Fitting a Minibinder to a Stress Responsive A/B Barrel Domain

How can a small protein cover a surface where oily side chains sit among polar and charged groups? Burying hydrocarbon is favorable, but a polar group taken out of water needs a new partner. That was the problem posed by a site spanning helix and strand on our target, a stress responsive A/B barrel domain from Lewinellaceae.

The target sequence was: MSNAPTPGMIHTVYFWLKPSLSEEERADFVRGAEQLGTVPEVLHFYGGAPAATESRDVTDHSFDYSIHLFFENEAAQLAYQLHPIHLKFVDEQAAKFAVVKVFDSKA

The starting design, a 63-residue minibinder that met the site with two helices, was: QILTGKERGERMFVLRFLMDQLSLAIRVLIEAIENPENYTEEDFEIVINAIKITIRAIKKRAQ

The two are predicted to dock like this:
């Protein structure tokens, strides 16, 4: 029997990083982003760079990394936003952002 | 240091991102003060720390 909450929302973030970053700085971003999945309120975490799918008018492979986090509800996502692990990510990585786009959807 | 138009836009985006984070943390603090029975001492520490860390990040990146 599982006591795990049923996902009620998906928090998806696309990151465009500054072009001037070194490969080491980009790898460090990925390491930091993956730590976000360890926040207790996160039910599922998936991260990745653009997949090698066909370029179409509606596809956008221009982002550098995306993360997809599942939460029980909006309150859980809020708790995540304020969690020390998330704050550490922001403190360490925000200087690397060129653009960040957030898409919050019901699950 | 002299910023190009693109670099200025990127800096302003990061600053707006951080200000949005700060606004969220402040809103949670206000809600906690108004409804203290719903929050532990640890919750207050978390929110206050979030505010402090975010302010530091903003100051590092502000011109």
């Amino acid at each position: 029997m599982s006591n795990a909450p049923t996902p009620g929302m998906i928090h998806t973030v696309y990151f465009w990083l500054k072009p001037s970053l070194s490969e080491e700085e980009r790898a460090d971003f990925v390491r930091g982003a993956e730590q976000l999945g360890t926040v207790p309120e996160v039910l599922h975490f998936y991260g990745g760079a653009p997949a090698a799918t066909e370029s179409r008018d509606v596809t956008d492979h221009s982002f550098d990394y995306s993360i997809h986090l599942f939460f029980e509800n909006e309150a859980a996502q809020l708790a995540y936003q304020l969690h020390p692990i998330h704050l550490k990510f922001v403190d360490e990585q925000a200087a690397k952002f060129a653009v960040v786009k957030v898409f919050d959807s019901k699950a | 240091q002299i910023l190009t138009g693109k670099e200025r836009g990127e800096r302003m985006f990061v600053l707006r991102f951080l200000m949005d984070q700060l606004s969220l943390a402040i809103r949670v603090l206000i809600e906690a003060i108004e409804n203290p029975e719903n929050y532990t001492e640890e919750d207050f520490e978390i929110v206050i720390n979030a505010i402090k860390i975010t302010i530091r990040a903003i100051k590092k990146r502000a011109q």

All structures and binding outcomes here were computed, not measured. Each mutant was made from the best design so far and compared with it, and only improvements were carried forward.

The first mutation was I53V, and its predicted effect on binding was neutral. Ile53, on the binder's second helix, had rested against the target's Leu87 and Asp91. Valine, one carbon smaller, only grazed Leu87, so the lost packing apparently mattered little. Isoleucine stayed.

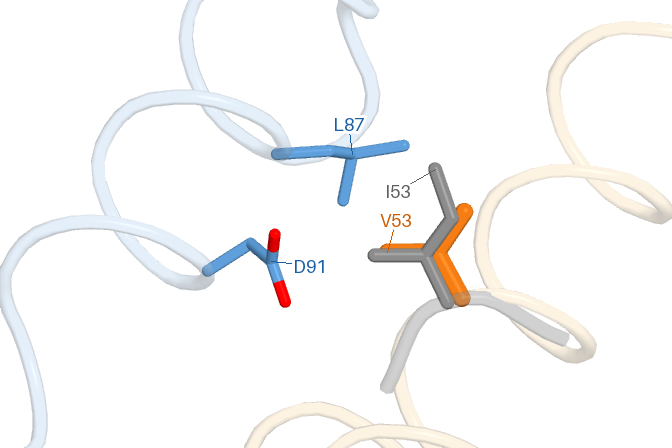
I53V, with the old side chain in gray, the new one in orange, and target residues Leu87 and Asp91 in blue. Here and below, any dashes link polar atoms that lie close in one sampled model; only those that persist from model to model count as bonds in the text.

For F13N, A25Y and R61L together, the model reported greatly improved binding. On the binder's first helix, Phe13 had lain against the target's Val99 and Val100; asparagine kept the Val99 contact and hydrogen-bonded to the Val100 backbone. Ala25 had scarcely reached the target's Leu82, whereas tyrosine covered Gln81, Leu82 and Leu87 and bonded to the Gln81 backbone. Leu61 gave up arginine's contact with the target's Ala95, and the binder's Phe17 picked up the target's Val102. The new backbone hydrogen bonds were a plausible source of the gain, though no mutation could be credited alone. All three were carried forward.

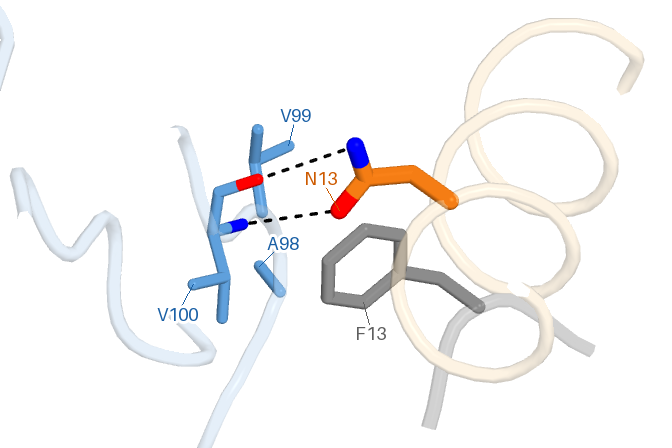
F13N beside target residues Ala98, Val99 and Val100.

Basically, Q21R pushed predicted binding downward. The binder's Gln21 had hydrogen-bonded to the target's Gln81, and arginine bonded to both Gln81 and His86. Those contacts did not explain the loss, although moving a charge out of water may have cost more than the added bond returned.

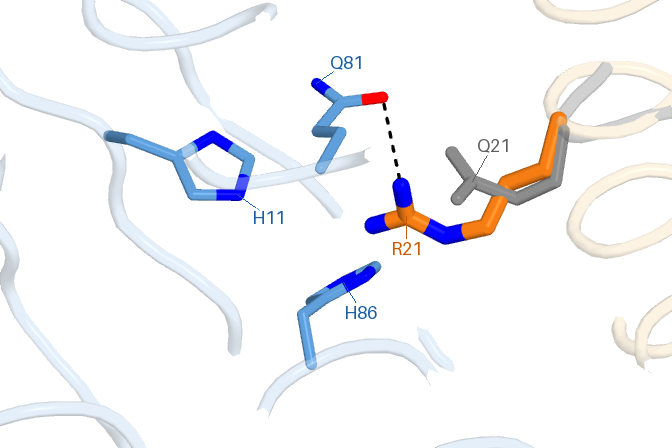
Q21R with the target's His11, Gln81 and His86.

The model suggested that A50K left affinity far lower than before. Ala50, on the binder's second helix, had touched the target's Leu87. Lysine did too, and added a hydrogen bond to the Leu82 backbone. However, the binder's Phe17 and Tyr25 lost their packing against the target's Val102 and Gln81, respectively. The long side chain probably disturbed the fit where a methyl group had sufficed.

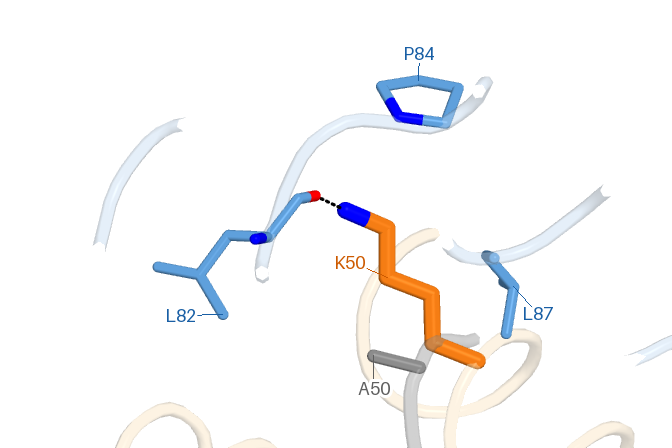
A50K near target residues Leu82, Pro84 and Leu87.

In the mutant combining N13F, L24A and I53Y, predicted recognition of the target was much poorer. Phe13 spread across the target from Phe97 to Val100, but its ring could not replace asparagine's hydrogen bond. Ala24 lost leucine's hold on the target's Leu78 and Gln81, while Tyr53 met the target's Leu87 in place of Asp91. Other contacts along the binder's first helix shifted too, and the blame could not be divided.

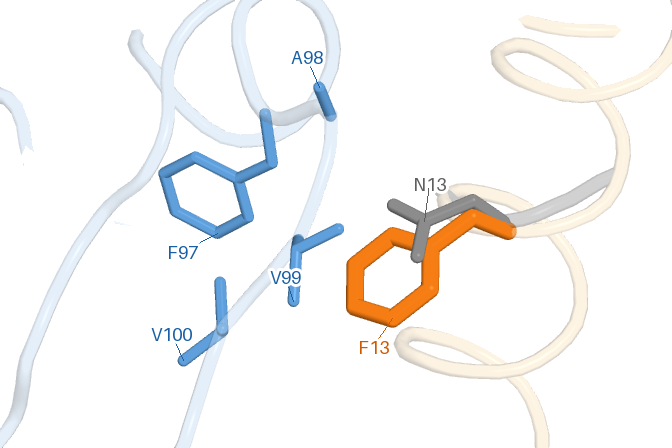
N13F with the target's Phe97, Ala98, Val99 and Val100, the old binder overlaid on the new pose.

For the L61V mutant, predicted affinity rose relative to the best design so far. Leu61, near the end of the binder's second helix, had no lasting partner, but valine settled against the target's Ala94. The binder's Leu18 also reached Ala94, although its Phe17 lost the target's Phe97. The shorter side chain may have allowed a closer approach, and Val61 was kept.

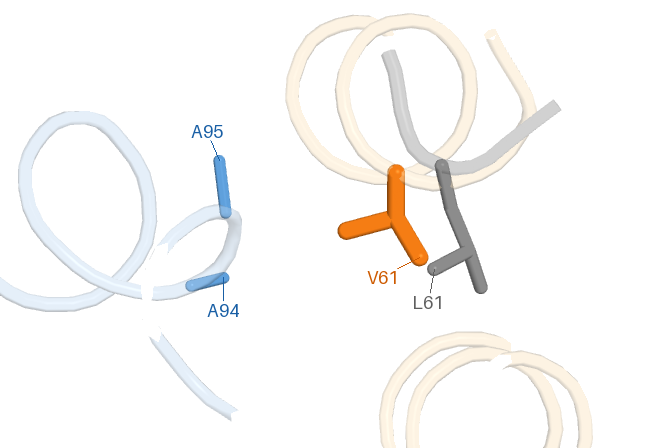
L61V beside the target's Ala94 and Ala95.

The joint effect of N13V, L18W and A50V on computed binding was a large reduction. Val13 touched the target's Ala98, giving up the Val99 contact and the bond to Val100. Trp18 extended beyond leucine's partner, the target's Ala94, to Val90 and Asp91, while position 50 stayed on the target's Leu87. Meanwhile the binder's Ile53 lost its packing, and its Arg56 lost a salt bridge to Asp91. Tryptophan may have crowded out the second helix, but it was never tested alone.

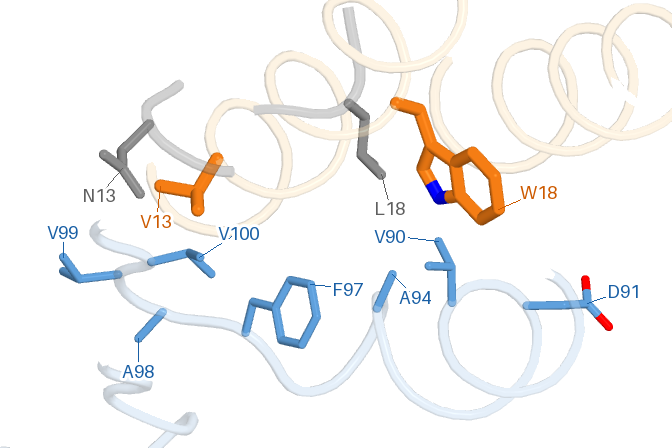
L18W and N13V with target residues Val90, Asp91, Ala94 and Phe97 through Val100.

For K60R, the model returned essentially unaltered binding. Lysine and arginine each formed a salt bridge with the target's Asp91 and a hydrogen bond to its backbone, so either positive group seemed adequate, even though the binder's Val61 slipped off the target's Ala94. Lysine remained.

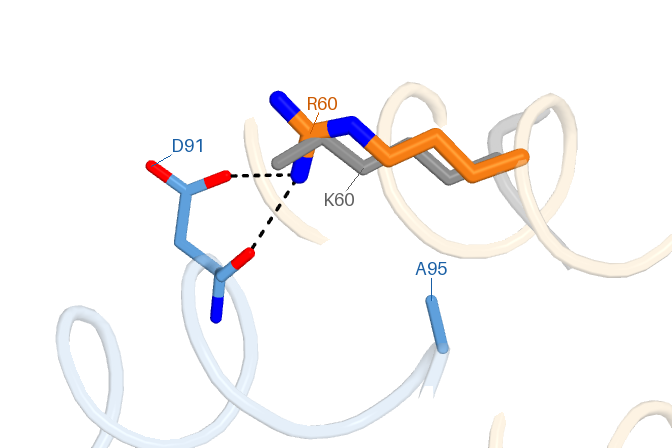
K60R with the target's Asp91 and Ala95.

Tried again in this newer background, I53V basically moved predicted binding nowhere. This time valine preserved isoleucine's contacts with the target's Leu87 and Asp91. The position appeared to accept either branched side chain, and isoleucine was retained.

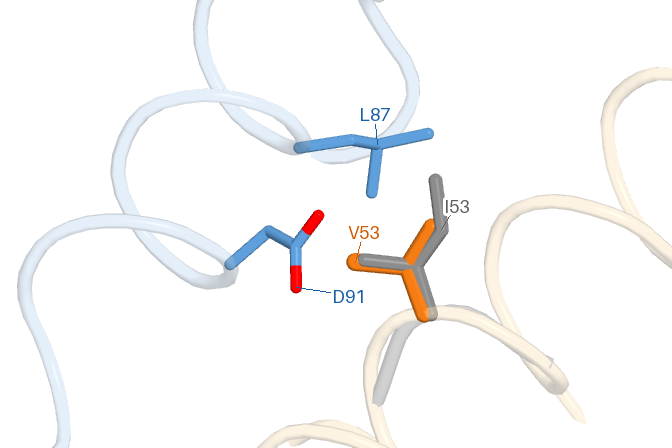
I53V next to target residues Leu87 and Asp91.

The model suggested that L24I left affinity about where it was. The binder's Leu24 had leaned on the target's Leu78, whereas isoleucine only brushed Leu78 and Gln81, and the binder's Val61 lost the target's Ala94. Keeping the same size and oily character may have been enough. Leucine stayed.

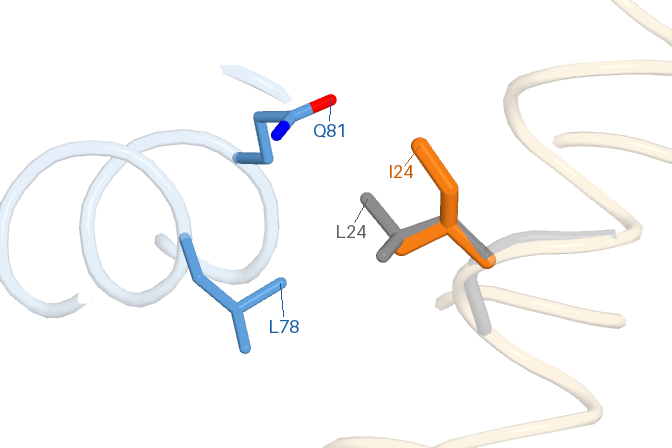
L24I beside the target's Leu78 and Gln81.

In the Y25R mutant, predicted recognition of the target was better. Arginine kept tyrosine's hydrogen bond to the target's Gln81 backbone and its contact with Leu82, but shed the packing against Gln81 and Leu87. The binder's Phe17 exchanged the target's Val102 for Val90 and Phe97, and its Leu24 gained the target's Gln81, while its Val14 and Val28 lost the target's Ala98 and Leu78, respectively. Perhaps a flexible hydrogen-bond donor let the helix seat better than a rigid ring did. Arg25 was carried forward.

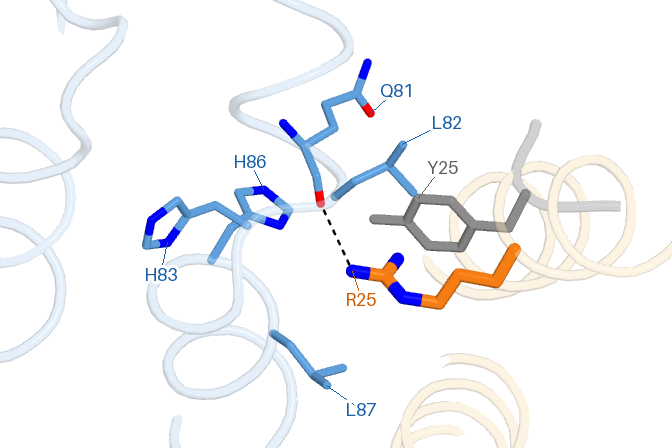
Y25R among target residues Gln81, Leu82, His83, His86 and Leu87.

For the F17S mutant, modelled affinity fell. The binder's Phe17 had bridged the target's Val90, Phe97 and Val100, a hydrophobic patch running from helix to strand. Small, polar serine made no lasting contact, presumably leaving that patch poorly covered.

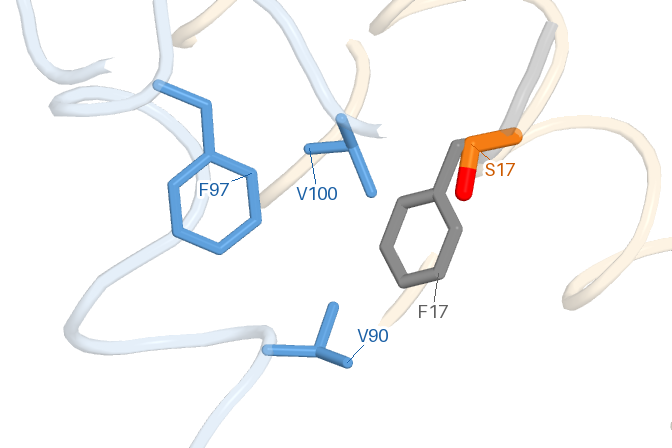
F17S with the target's Val90, Phe97 and Val100.

The predicted effect of V14W on binding was a severe reduction. The binder's Val14 had sat against the target's Phe97. With tryptophan, the binder could not be placed reliably, so there were no new contacts to interpret. A lack of room for the large ring was only a reasonable guess.

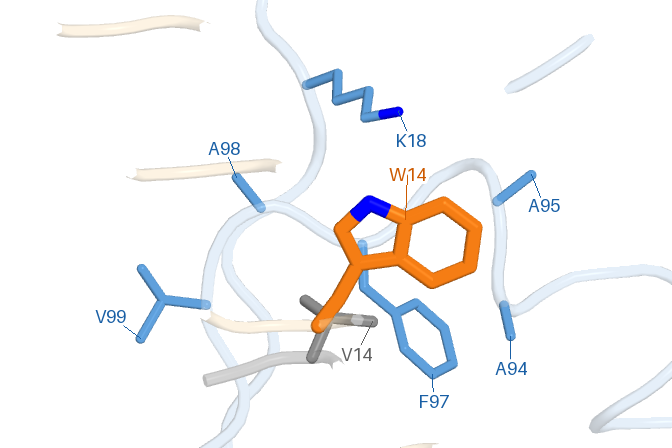
V14W near target residues Lys18, Ala94, Ala95 and Phe97 through Val99.

Model output for A57Y indicated badly impaired binding. The binder's Ala57 had only skimmed the target's Val90 and Asp91, and tyrosine reached Ala95 instead. Elsewhere, the binder's Leu18 lost the target's Ala94, and its Arg25 lost both Gln81 and Leu82 of the target. The ring likely acted as a wedge, a reminder that light contact need not mean spare room.

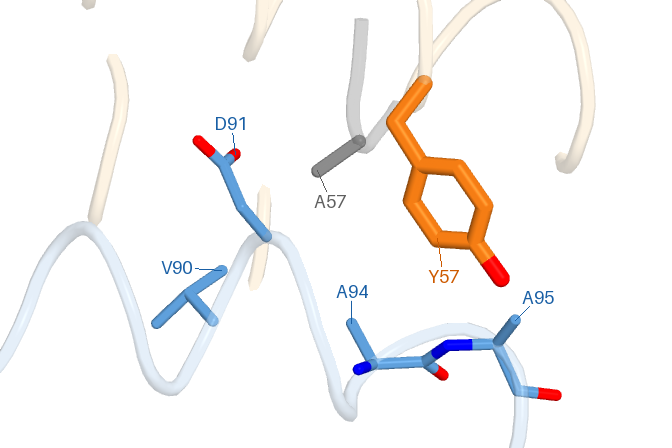
A57Y with the target's Val90, Asp91, Ala94 and Ala95.

Put simply, L24F pushed predicted binding sharply downward. Phenylalanine touched the same target residues as leucine: Leu78, Gln81 and Leu82. The binder's Ala50 gained the target's Leu87, while its Phe17 lost the target's Val90. The ring may have shifted the helix, but these modest changes did not explain so large a drop.

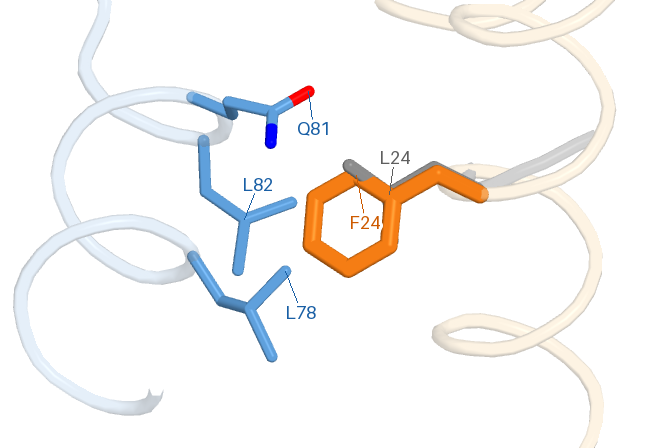
L24F beside target residues Leu78, Gln81 and Leu82.

The model suggested that M12D, F17W and R25Y together left affinity lower than before. Binder position 12 had no stable target contact in either form. Trp17 kept the target's Phe97 and Val100 but missed Val90. Tyr25 regained its broader packing on the target's Gln81 and Leu87, while the binder's Gln21 lost its hydrogen bond to Gln81. The result agreed with the earlier preference for arginine at 25, though the other mutations could have contributed.

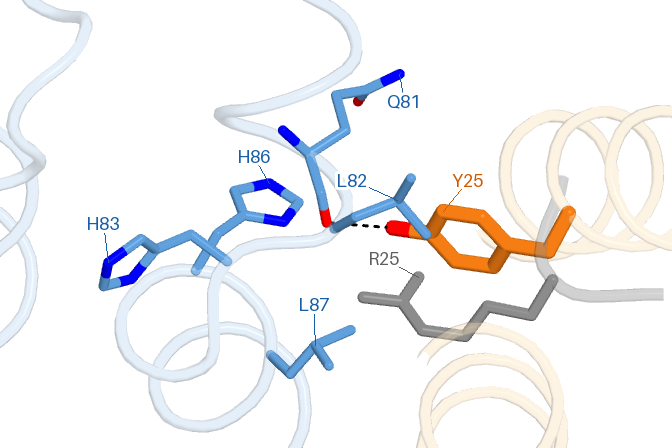
R25Y with the target's Gln81, Leu82, His83, His86 and Leu87.

In the mutant carrying L24Q, K59R and K60R, computed recognition was far poorer. Gln24 held the target's Leu78 but lost leucine's contacts with Gln81 and Leu82, and the binder's Phe17 moved from the target's Val90 to Val102. Position 59 had no regular partner either way, and Arg60 preserved the bonds to the target's Asp91. Because K60R alone had been neutral earlier, suspicion fell mainly on the polar amide at 24.

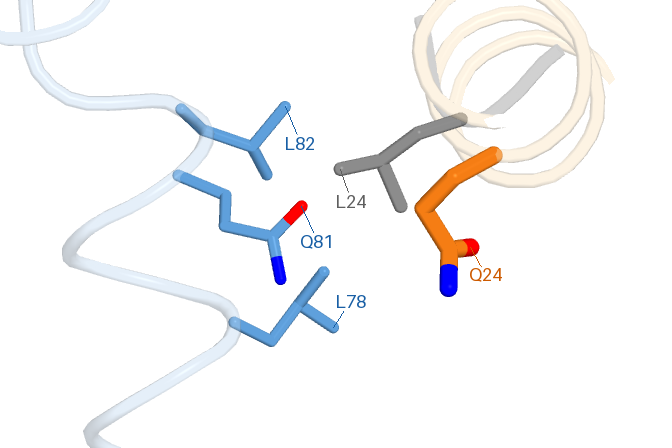
L24Q near the target's Leu78, Gln81 and Leu82.

For the mutant with E10T, N13Y and R56P, predicted affinity fell steeply. Previously, the binder's Glu10 had lain on the target's Ala98 and Val99, its Asn13 had bonded to the target's Val100, and its Arg56 had paired with the target's Asp91. No trustworthy arrangement emerged for the mutant. Proline removes that positive charge and tends to break helices, but its share of the damage was unknown.

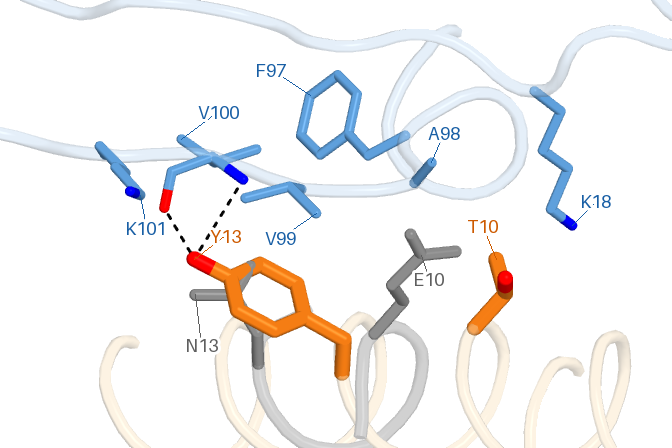
N13Y and E10T with target residues Lys18 and Phe97 through Lys101.

The combined effect of E10V, V14I and R25V on predicted binding was a large reduction. Val10 retained the target's Ala98 but lost Val99, while Ile14 spread from the target's Phe97 through Val100. Val25 still touched the target's Leu82 but could not bond to the Gln81 backbone. The binder's Gln21 also lost its bond to Gln81, and its Phe17 left the target's Val90 and Phe97. Extra packing along the strand apparently could not compensate.

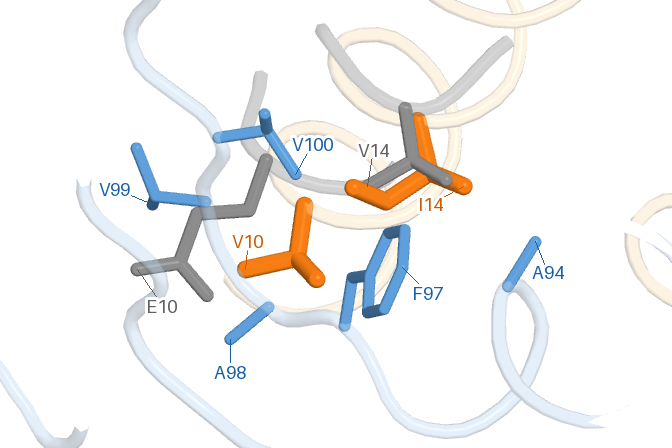
V14I and E10V with target residues Ala94 and Phe97 through Val100.

The best design overall was therefore the one produced by Y25R. It differed from the start by F13N, A25R and R61V, and was predicted to bind far better, with a confidently modelled interface.

Its sequence was: QILTGKERGERMNVLRFLMDQLSLRIRVLIEAIENPENYTEEDFEIVINAIKITIRAIKKVAQ

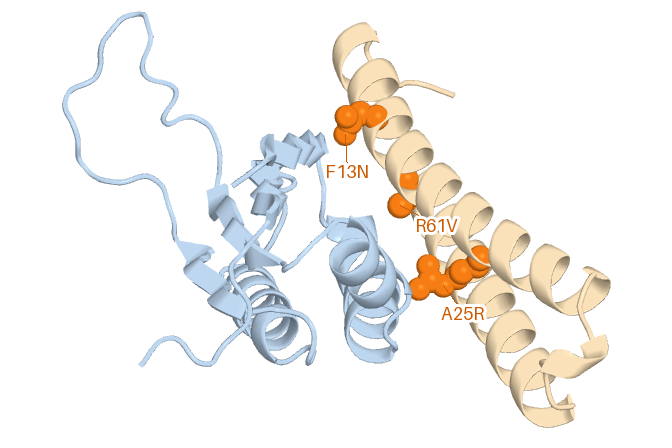
The whole final complex, with the target in pale blue, the binder in pale orange, and side chains that differ from the start as orange spheres.

So what did this target want? Along the binder's first helix, the predictions favored hydrogen bonds flanking a hydrophobic center. Asn13 bonded to the target's Val100 backbone, Arg25 to the target's Gln81 backbone, and the neutral Gln21 to the target's Gln81 and His86, although position 13 was never changed alone. The binder's Phe17, supported by Val14, covered the target patch of Val90, Phe97 and Val100, and position 24 suited leucine or isoleucine near the target's Leu78.

On the binder's second helix, the predictions favored alanine at 50 and 57, isoleucine or valine at 53, and valine over leucine at 61. Positive charges faced the target's Asp91, with arginine at 56 and either lysine or arginine at 60. The predictions argued against bulky replacements at 14, 24, 50 and 57, serine at 17, arginine at 21 and, less certainly, polarity at 24 or proline within the helix. They generally favored side chains that fitted without dislodging their neighbors over those that merely reached more of the target.